Substitutions in a nanobody against the kinase RsbW

An aspartate projecting from a helix, beside exposed hydrophobic side chains, marked the site chosen for study on the serine-protein kinase RsbW from Thermotogota. All structures and binding outcomes described here were predicted by computation, not measured.

Target sequence: MTERLSIEFNAIIDHVRVIRGALRSFLRSKEINATQVFDTELALSEAVVNVIKHTYRFEPTQTVYLTILWEPEERACTFLLEDSGKTVSPEKMLSRDLDDLKDHGLGVYIIKSLMDEVTYSPREDGSGNRLTMKKRFRP

Starting nanobody (VHH) sequence: QVQLQESGGGLVQAGGSLRLSCKASGITVNFPLTTWYRQAPGKERELVALISAGGITNTVDSVKGRFTISRDNVQNTVYLEMNNLKPEDTAVYYCNAREVDTWEQYWGQGTQVTVSS

The predicted pose of the binder on its target:
């Protein structure tokens, strides 16, 4: 049975630590080993920081929406990370790469390195952006 | 606190090899990510390679096939093996460790790599 956890929070960097703690507890309850848990926390943290810093430019009244889906048969986790920011052009989305690797392109590079699937799209209601990330865990 | 020390740089002829080391010391934390950067004169610092806590590695296209990143968890050291070096690889090489809970980054002092033709 698919499990769902939804969290919304203000765009405050300190909240990322709370989200990581929640994710860590969740993944450990699925008996995922520590190194895969750390890699997943890192990718999610980079994604959340990217929204707070680049999409919202540290405006703390903005809201970040995170949905975590667990698929037990695949042993896979899907993260839906949504914002209320302006939609970025498709060629600038997840293809921000070598020139951006100097400082903040590193976050996108990390996400793509650690996640099995990464897609970026508008939210269904047009109110912002959605980053979808999926990771399949080794037994 | 956390301290990173790079070593292994030097002067080498084009086509040669070097192995850089980044040794972490000090108190604290598992580093979920360690990266190597380089900065050539007059250029901005750029990513070269990364290794995650889970052992996932990646290198940028310009050095793929020539550079390899690895970790020795017993010695708390990350290595960058650099083969078939070219003059354009000349730079100061820095290691970076990122603390995921605090977003703090820790940098080493850098080690110079000079590749002569």
């Amino acid at each position: 049975m698919t499990e769902r956890l939804s969290i919304e929070f203000n765009a405050i960097i300190d909240h990322v630590r709370v989200i990581r703690g929640a994710l860590r507890s969740f993944l450990r309850s699925k008996e995922i080993n520590a190194t895969q848990v750390f890699d997943t926390e890192l990718a999610l943290s980079e994604a959340v920081v990217n929204v707070i810093k680049h999409t919202y430019r540290f405006e703390p009244t903005q809201t970040v929406y995170l949905t975590i889906l667990w698929e037990p048969e695949e042993r896979a986790c899907t993260f839906l990370l949504e914002d209320s920011g302006k939609t970025v052009s498709p060629e600038k989305m997840l293809s921000r790469d070598l020139d951006d690797l100097k400082d903040h392109g590193l976050g996108v590079y990390i996400i793509k390195s650690l996640m099995d699937e990464v897609t970026y799209s508008p939210r269904e209601d047009g109110s912002g952006n959605r980053l979808t990330m999926k990771k399949r865990f080794r037994p | 606190q956390v301290q990173l020390q790079e070593s292994g740089g030097g002067l080498v002829q084009a086509g040669g090899s070097l192995r850089l080391s980044c040794k972490a010391s000090g108190i604290t934390v598992n580093f979920p990510l360690t990266t190597w950067y380089r900065q050539a004169p007059g250029k901005e610092r750029e990513l070269v390679a990364l290794i995650s806590a889970g052992g996932i590695t990646n290198t940028v296209d310009s050095v793929k096939g020539r550079f390899t990143i690895s970790r020795d968890n017993v010695q708390n050291t990350v290595y960058l093996e650099m083969n078939n070096l070219k003059p354009e690889d000349t730079a100061v090489y820095y290691c970076n460790a990122r603390e995921v809970d605090t977003w703090e980054q820790y940098w080493g002092q850098g080690t110079q790599v000079t590749v002569s033709s």

Numbering ran sequentially along each chain, without an antibody scheme. In the starting model, the binder's CDR2 loop hydrogen-bonded to that aspartate, target D39, and to target Y109 and S113, while CDR3 formed salt bridges with target R20, R24 and E46. Each step made substitutions in the running best binder, and only improvements were carried forward.

Step 1 made L50N in CDR2, where leucine had rested against target Y109. The variant was likely a far poorer binder than the running best. It could not be placed reliably on the target, suggesting that this position needed a nonpolar side chain.

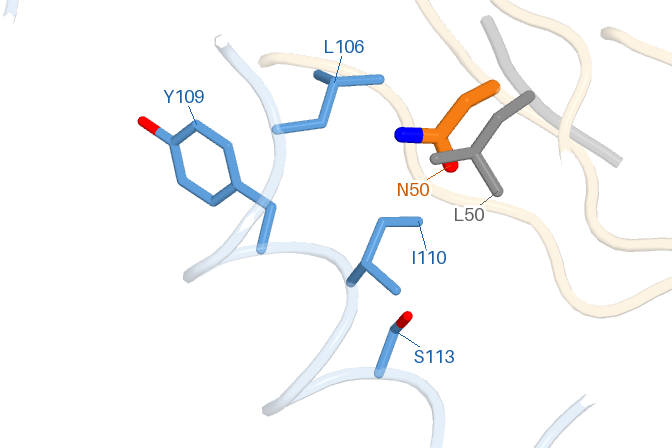
L50N, with the old side chain in gray, the new one in orange, and target L106, Y109, I110 and S113 in blue. Throughout, dashed lines are the polar contacts of just the one model drawn; a bond that most other predictions lack is treated as absent in the text.

Step 2 combined P32T in CDR1 with S52G in CDR2. The proline had grazed target F38 and L42, and the serine had hydrogen-bonded to target D39. The pair was expected to leave the complex about as strong. T32 made no lasting contact and G52 only light ones, but new packing elsewhere on target T35 and S113 may have offset the lost bond.

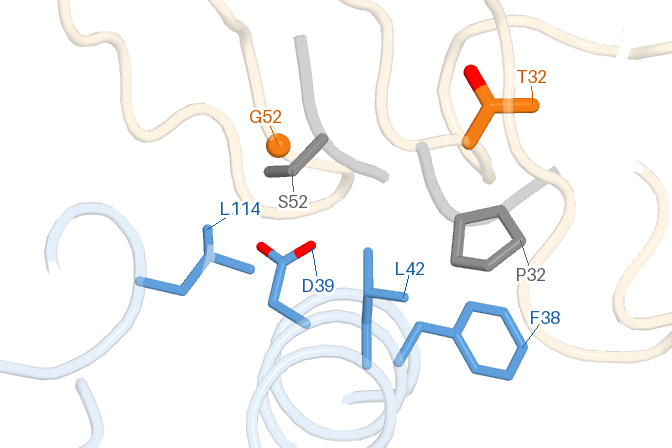
S52G and P32T with target F38, D39, L42 and L114.

Step 3 made T59M in CDR2 and V100Q in CDR3, at residues whose backbones bonded to target Y109 and R20, respectively. The variant was expected to roughly equal the running best. M59 kept its bond, which needed no particular side chain, while Q100 traded its bond for packing on target F38.

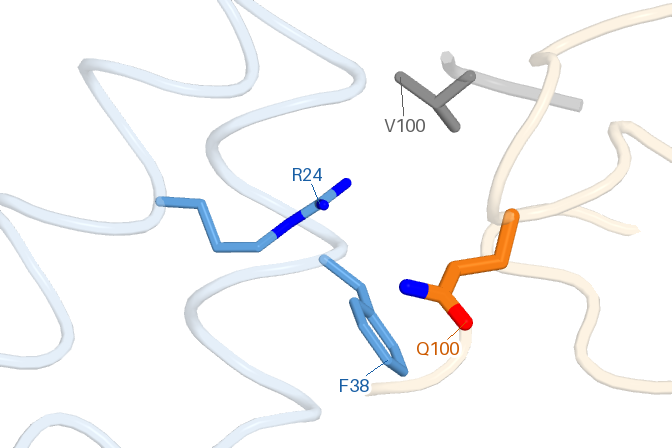
V100Q with target R24 and F38, the old binder overlaid on the new pose.

Step 4 paired S52N with A53H. Both original residues bonded to target D39, and the alanine also lay against target F38. Introduced into the running best, the pair produced a large loss in predicted binding. No dependable pose emerged, perhaps because the larger side chains crowded this closely fitted turn.

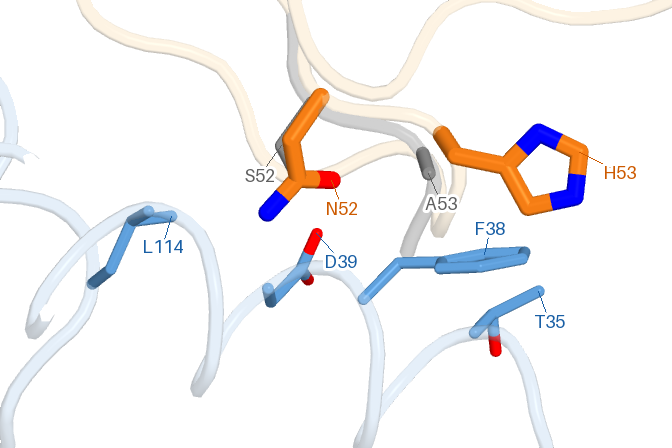
S52N and A53H overlaid on the earlier pose, with target T35, F38, D39 and L114.

Step 5 made V100T alone, at the valine whose backbone bonded to target R20. Predicted binding was on par with the running best. Threonine, similar in shape to valine, preserved the bond, and its hydroxyl apparently added little.

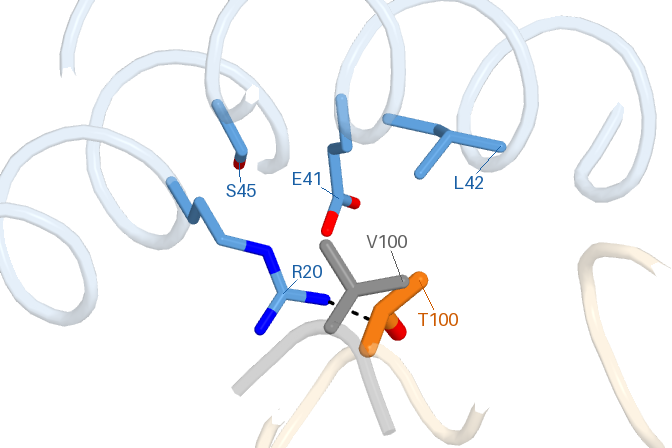
V100T with target R20, E41, L42 and S45.

Step 6 made F31E in CDR1, where phenylalanine had no stable contact with the target. The substitution was expected to strengthen the complex and was carried forward. E31 only brushed target F38, and binder L50 gained packing on target S113. These small changes did not clearly explain the gain.

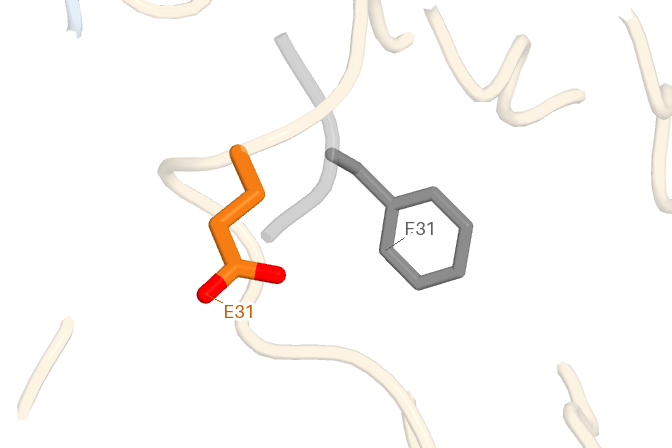
F31E, the old binder overlaid on the new pose, with no target residue near enough to draw.

Step 7 combined I56K in CDR2 with V100E. The isoleucine had packed against target L114, and the valine had contacted target R20 and F38. Given both substitutions, the variant was expected to fall far short of the running best. Its placement was uncertain; putting charges against nonpolar surface may have been costly at either position.

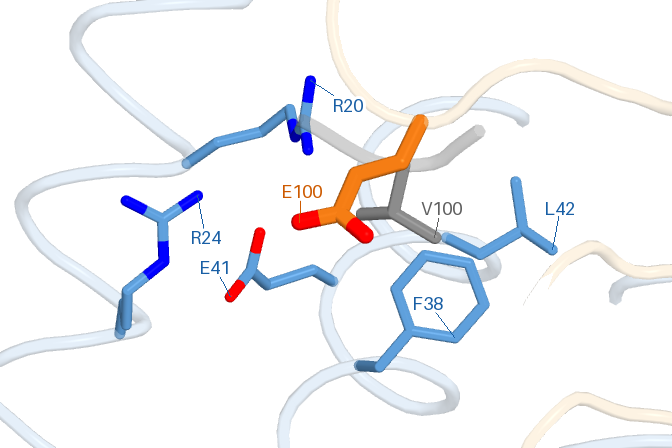
V100E with target R20, R24, F38, E41 and L42.

Step 8 made S52R and V100L, replacing the serine bonded to target D39 and the valine touching target R20 and F38. Together they produced a large drop in predicted binding. L100 kept the valine's contacts and R52 formed a salt bridge with target D39, but binder A53 and G54 lost their backbone bonds to it. The long arginine probably displaced the turn despite its complementary charge.

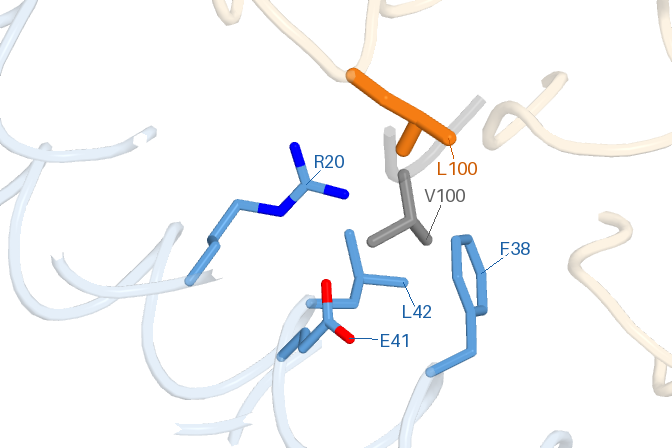
V100L with target R20, F38, E41 and L42.

Step 9 joined I56L, at the contact with target L114, to D101Y in CDR3. The aspartate had formed salt bridges with target R20 and R24, though it lay near the like charge of target E41. The variant was predicted to be a much poorer binder. L56 still met target L114, while Y101 lay against target R24 and F38 without the salt bridges, whose loss was a plausible cause.

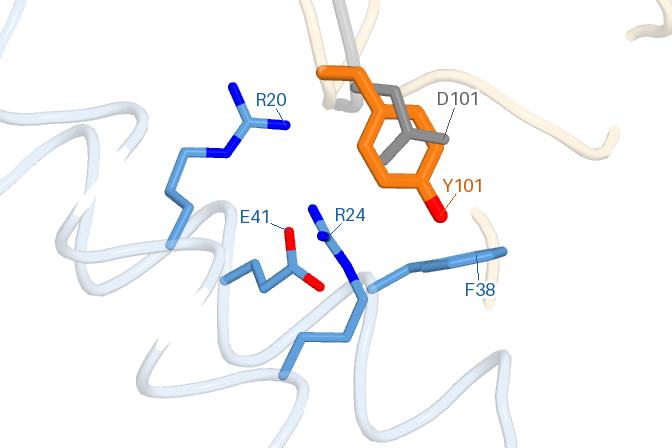
D101Y with target R20, R24, F38 and E41.

Step 10 combined A53P with W103Y in CDR3. The alanine had contacted target F38 and D39, and the tryptophan had covered target V16, S45 and V49. The pair was expected to strengthen the complex, and both were retained. P53 stayed against target F38, and Y103 settled on target L42 and S45. Proline could not donate the backbone bond to target D39, and some bonding to target R20 also disappeared. A stiffer turn or a better-fitting ring may have outweighed these losses.

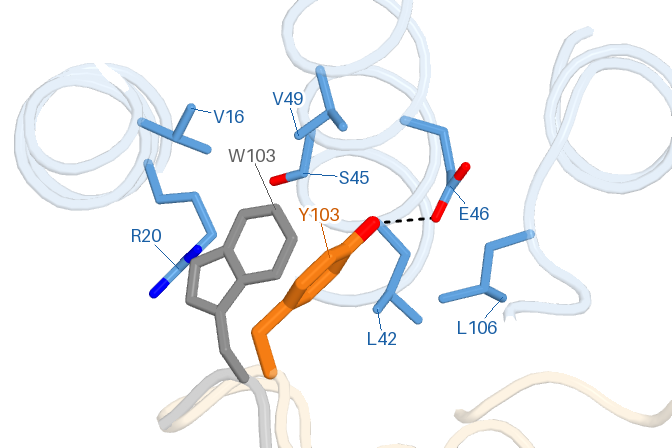
W103Y with target V16, R20, L42, S45, E46, V49 and L106.

Step 11 made L33N in CDR1 and G54H in CDR2. The leucine had sat against target L42 and I110, and the glycine backbone had bonded to target D39. The variant was expected to bind far less well than the running best. No reliable pose was found, which could have reflected lost hydrophobic packing, crowding of the turn, or both.

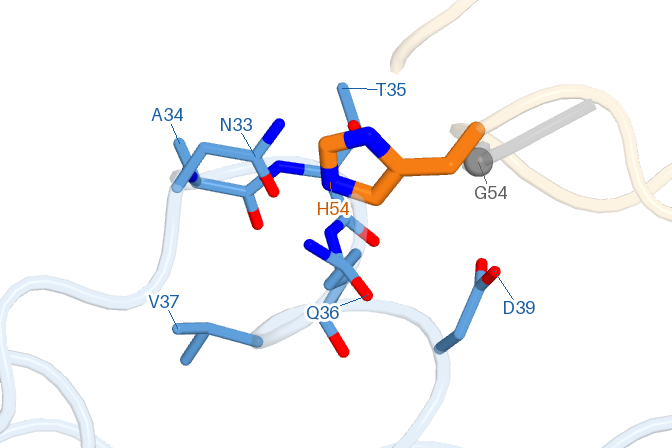
G54H overlaid on the earlier pose, with target residues including T35, Q36 and D39.

Step 12 paired I56M, again at the contact with target L114, with N96K, at a CDR3 residue lacking any persistent contact. The pair produced a large loss in computed binding. M56 still reached target L114 and K96 skimmed target D103 and L106, but binder P53 and V100 came away from target F38. Either substitution may have shifted the binder, and renewed bonds to target R20 did not compensate.

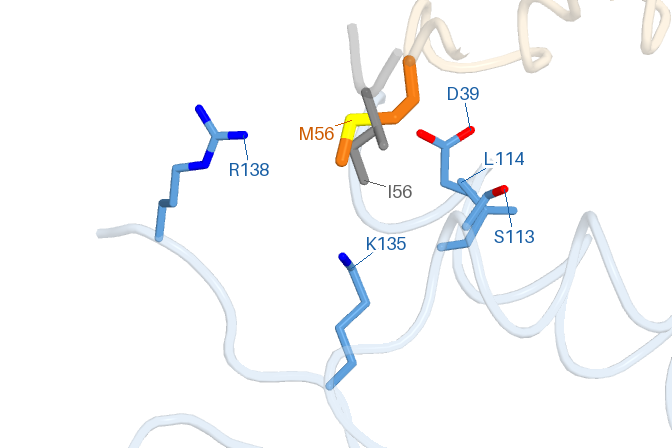
I56M with target D39, S113, L114, K135 and R138.

Step 13 made S52Y and Y103D, replacing the serine bonded to target D39 and the ring lying on target L42 and S45. The result was likely a far weaker binder. The model gave no trustworthy arrangement; bulk at position 52 and a charge near target E46 were both possible causes.

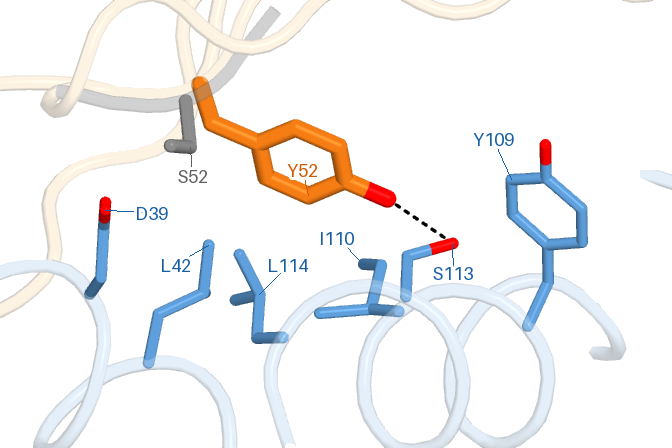
S52Y with target D39, L42, Y109, I110, S113 and L114.

Step 14 combined S52D, at the same partner of target D39, with Q105L in CDR3, where glutamine had no steady partner. The substitutions were expected to weaken the complex greatly. The binder's position was unresolved, possibly because the new aspartate repelled target D39.

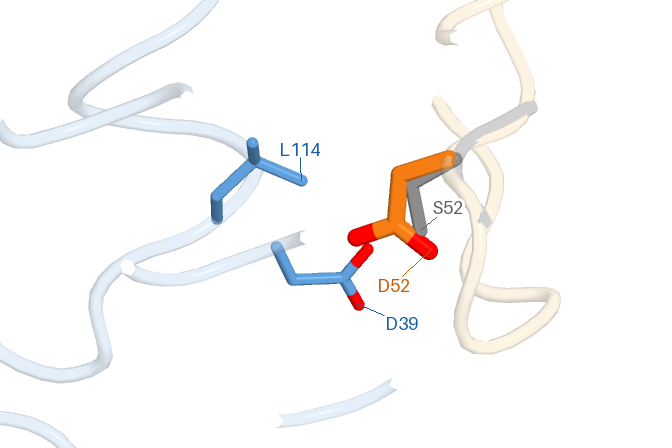
S52D overlaid on the earlier pose, with target D39 and L114.

Step 15 made G54S and, in CDR3, R98L. The glycine backbone had bonded to target D39, while the arginine, originally salt-bridged to target E46, by now only grazed target L42, E46 and H104. The variant was expected to surpass the running best, and replaced it. S54 kept the backbone bond, added a side-chain bond to target D39, and touched target T35 and Q36. L98 packed against target L42 and L106. Either improved fit could have accounted for the gain.

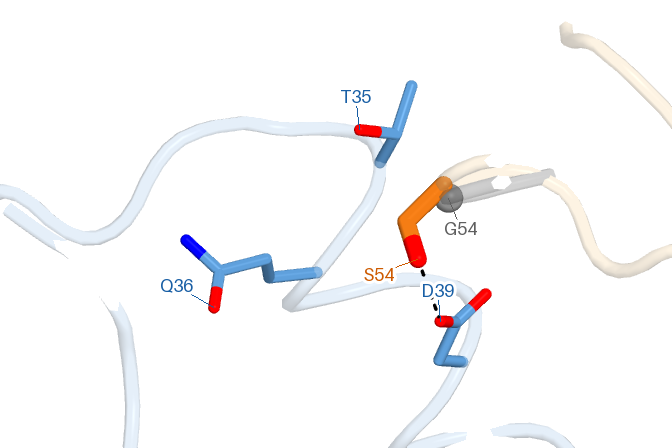
G54S with target T35, Q36 and D39.

Step 16 paired N30W in CDR1 with P53L. The asparagine had rested on target F38, and the proline on target T35, F38 and L42. Introduced together, they produced a large loss in predicted binding. W30 found no stable contact, L53 did not pack on target L42, and binder Y103 lost a bond to the backbone of target E46. The larger side chains may have fitted poorly around target F38.

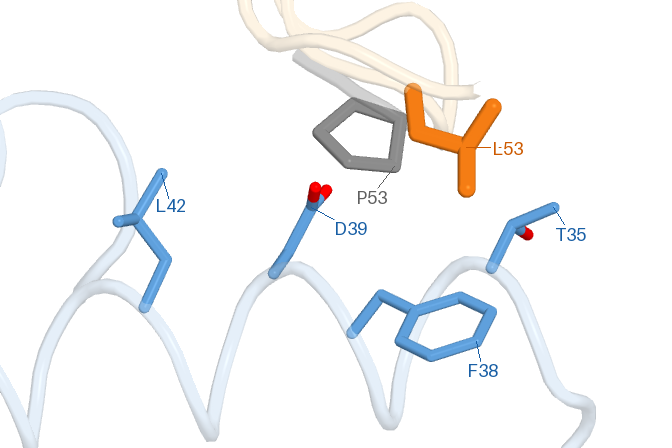
P53L with target T35, F38, D39 and L42.

The best design came from step 15 and carried F31E, A53P, G54S, R98L and W103Y. It was predicted to bind far better than the starting nanobody, with a confidently modelled interface.

Final sequence: QVQLQESGGGLVQAGGSLRLSCKASGITVNEPLTTWYRQAPGKERELVALISPSGITNTVDSVKGRFTISRDNVQNTVYLEMNNLKPEDTAVYYCNALEVDTYEQYWGQGTQVTVSS

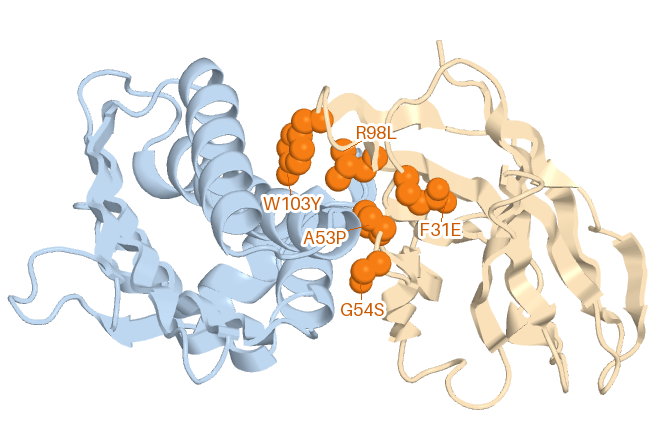
The final complex, with the target in pale blue, the binder in pale orange, and side chains differing from the start as orange spheres.

Overall, the predictions favored a compact CDR2 turn around target D39, with hydrogen-bonding serines at binder positions 52 and 54 and proline between them. They also favored nonpolar cover for the target's hydrophobic surface: binder L33 and L98 on target L42, L50 on target Y109 and I110, and I56 on target L114. Binder N58, never varied, bonded to target Y109 and S113. In CDR3, the preferred design kept an acidic residue at 101 beside target R24 and a tyrosine at 103 that both packed and bonded to target E46. Position 100 tolerated threonine or glutamine, and glutamate at 31 was the only gain traced to a single substitution.

The predictions argued against bulky or charged residues at binder positions 52 to 54, asparagine at 33 or 50, replacement of I56, and removal of the charge at 101 or the ring at 103. Except for L50N, these cautions rested on paired substitutions, so the share of each remained uncertain.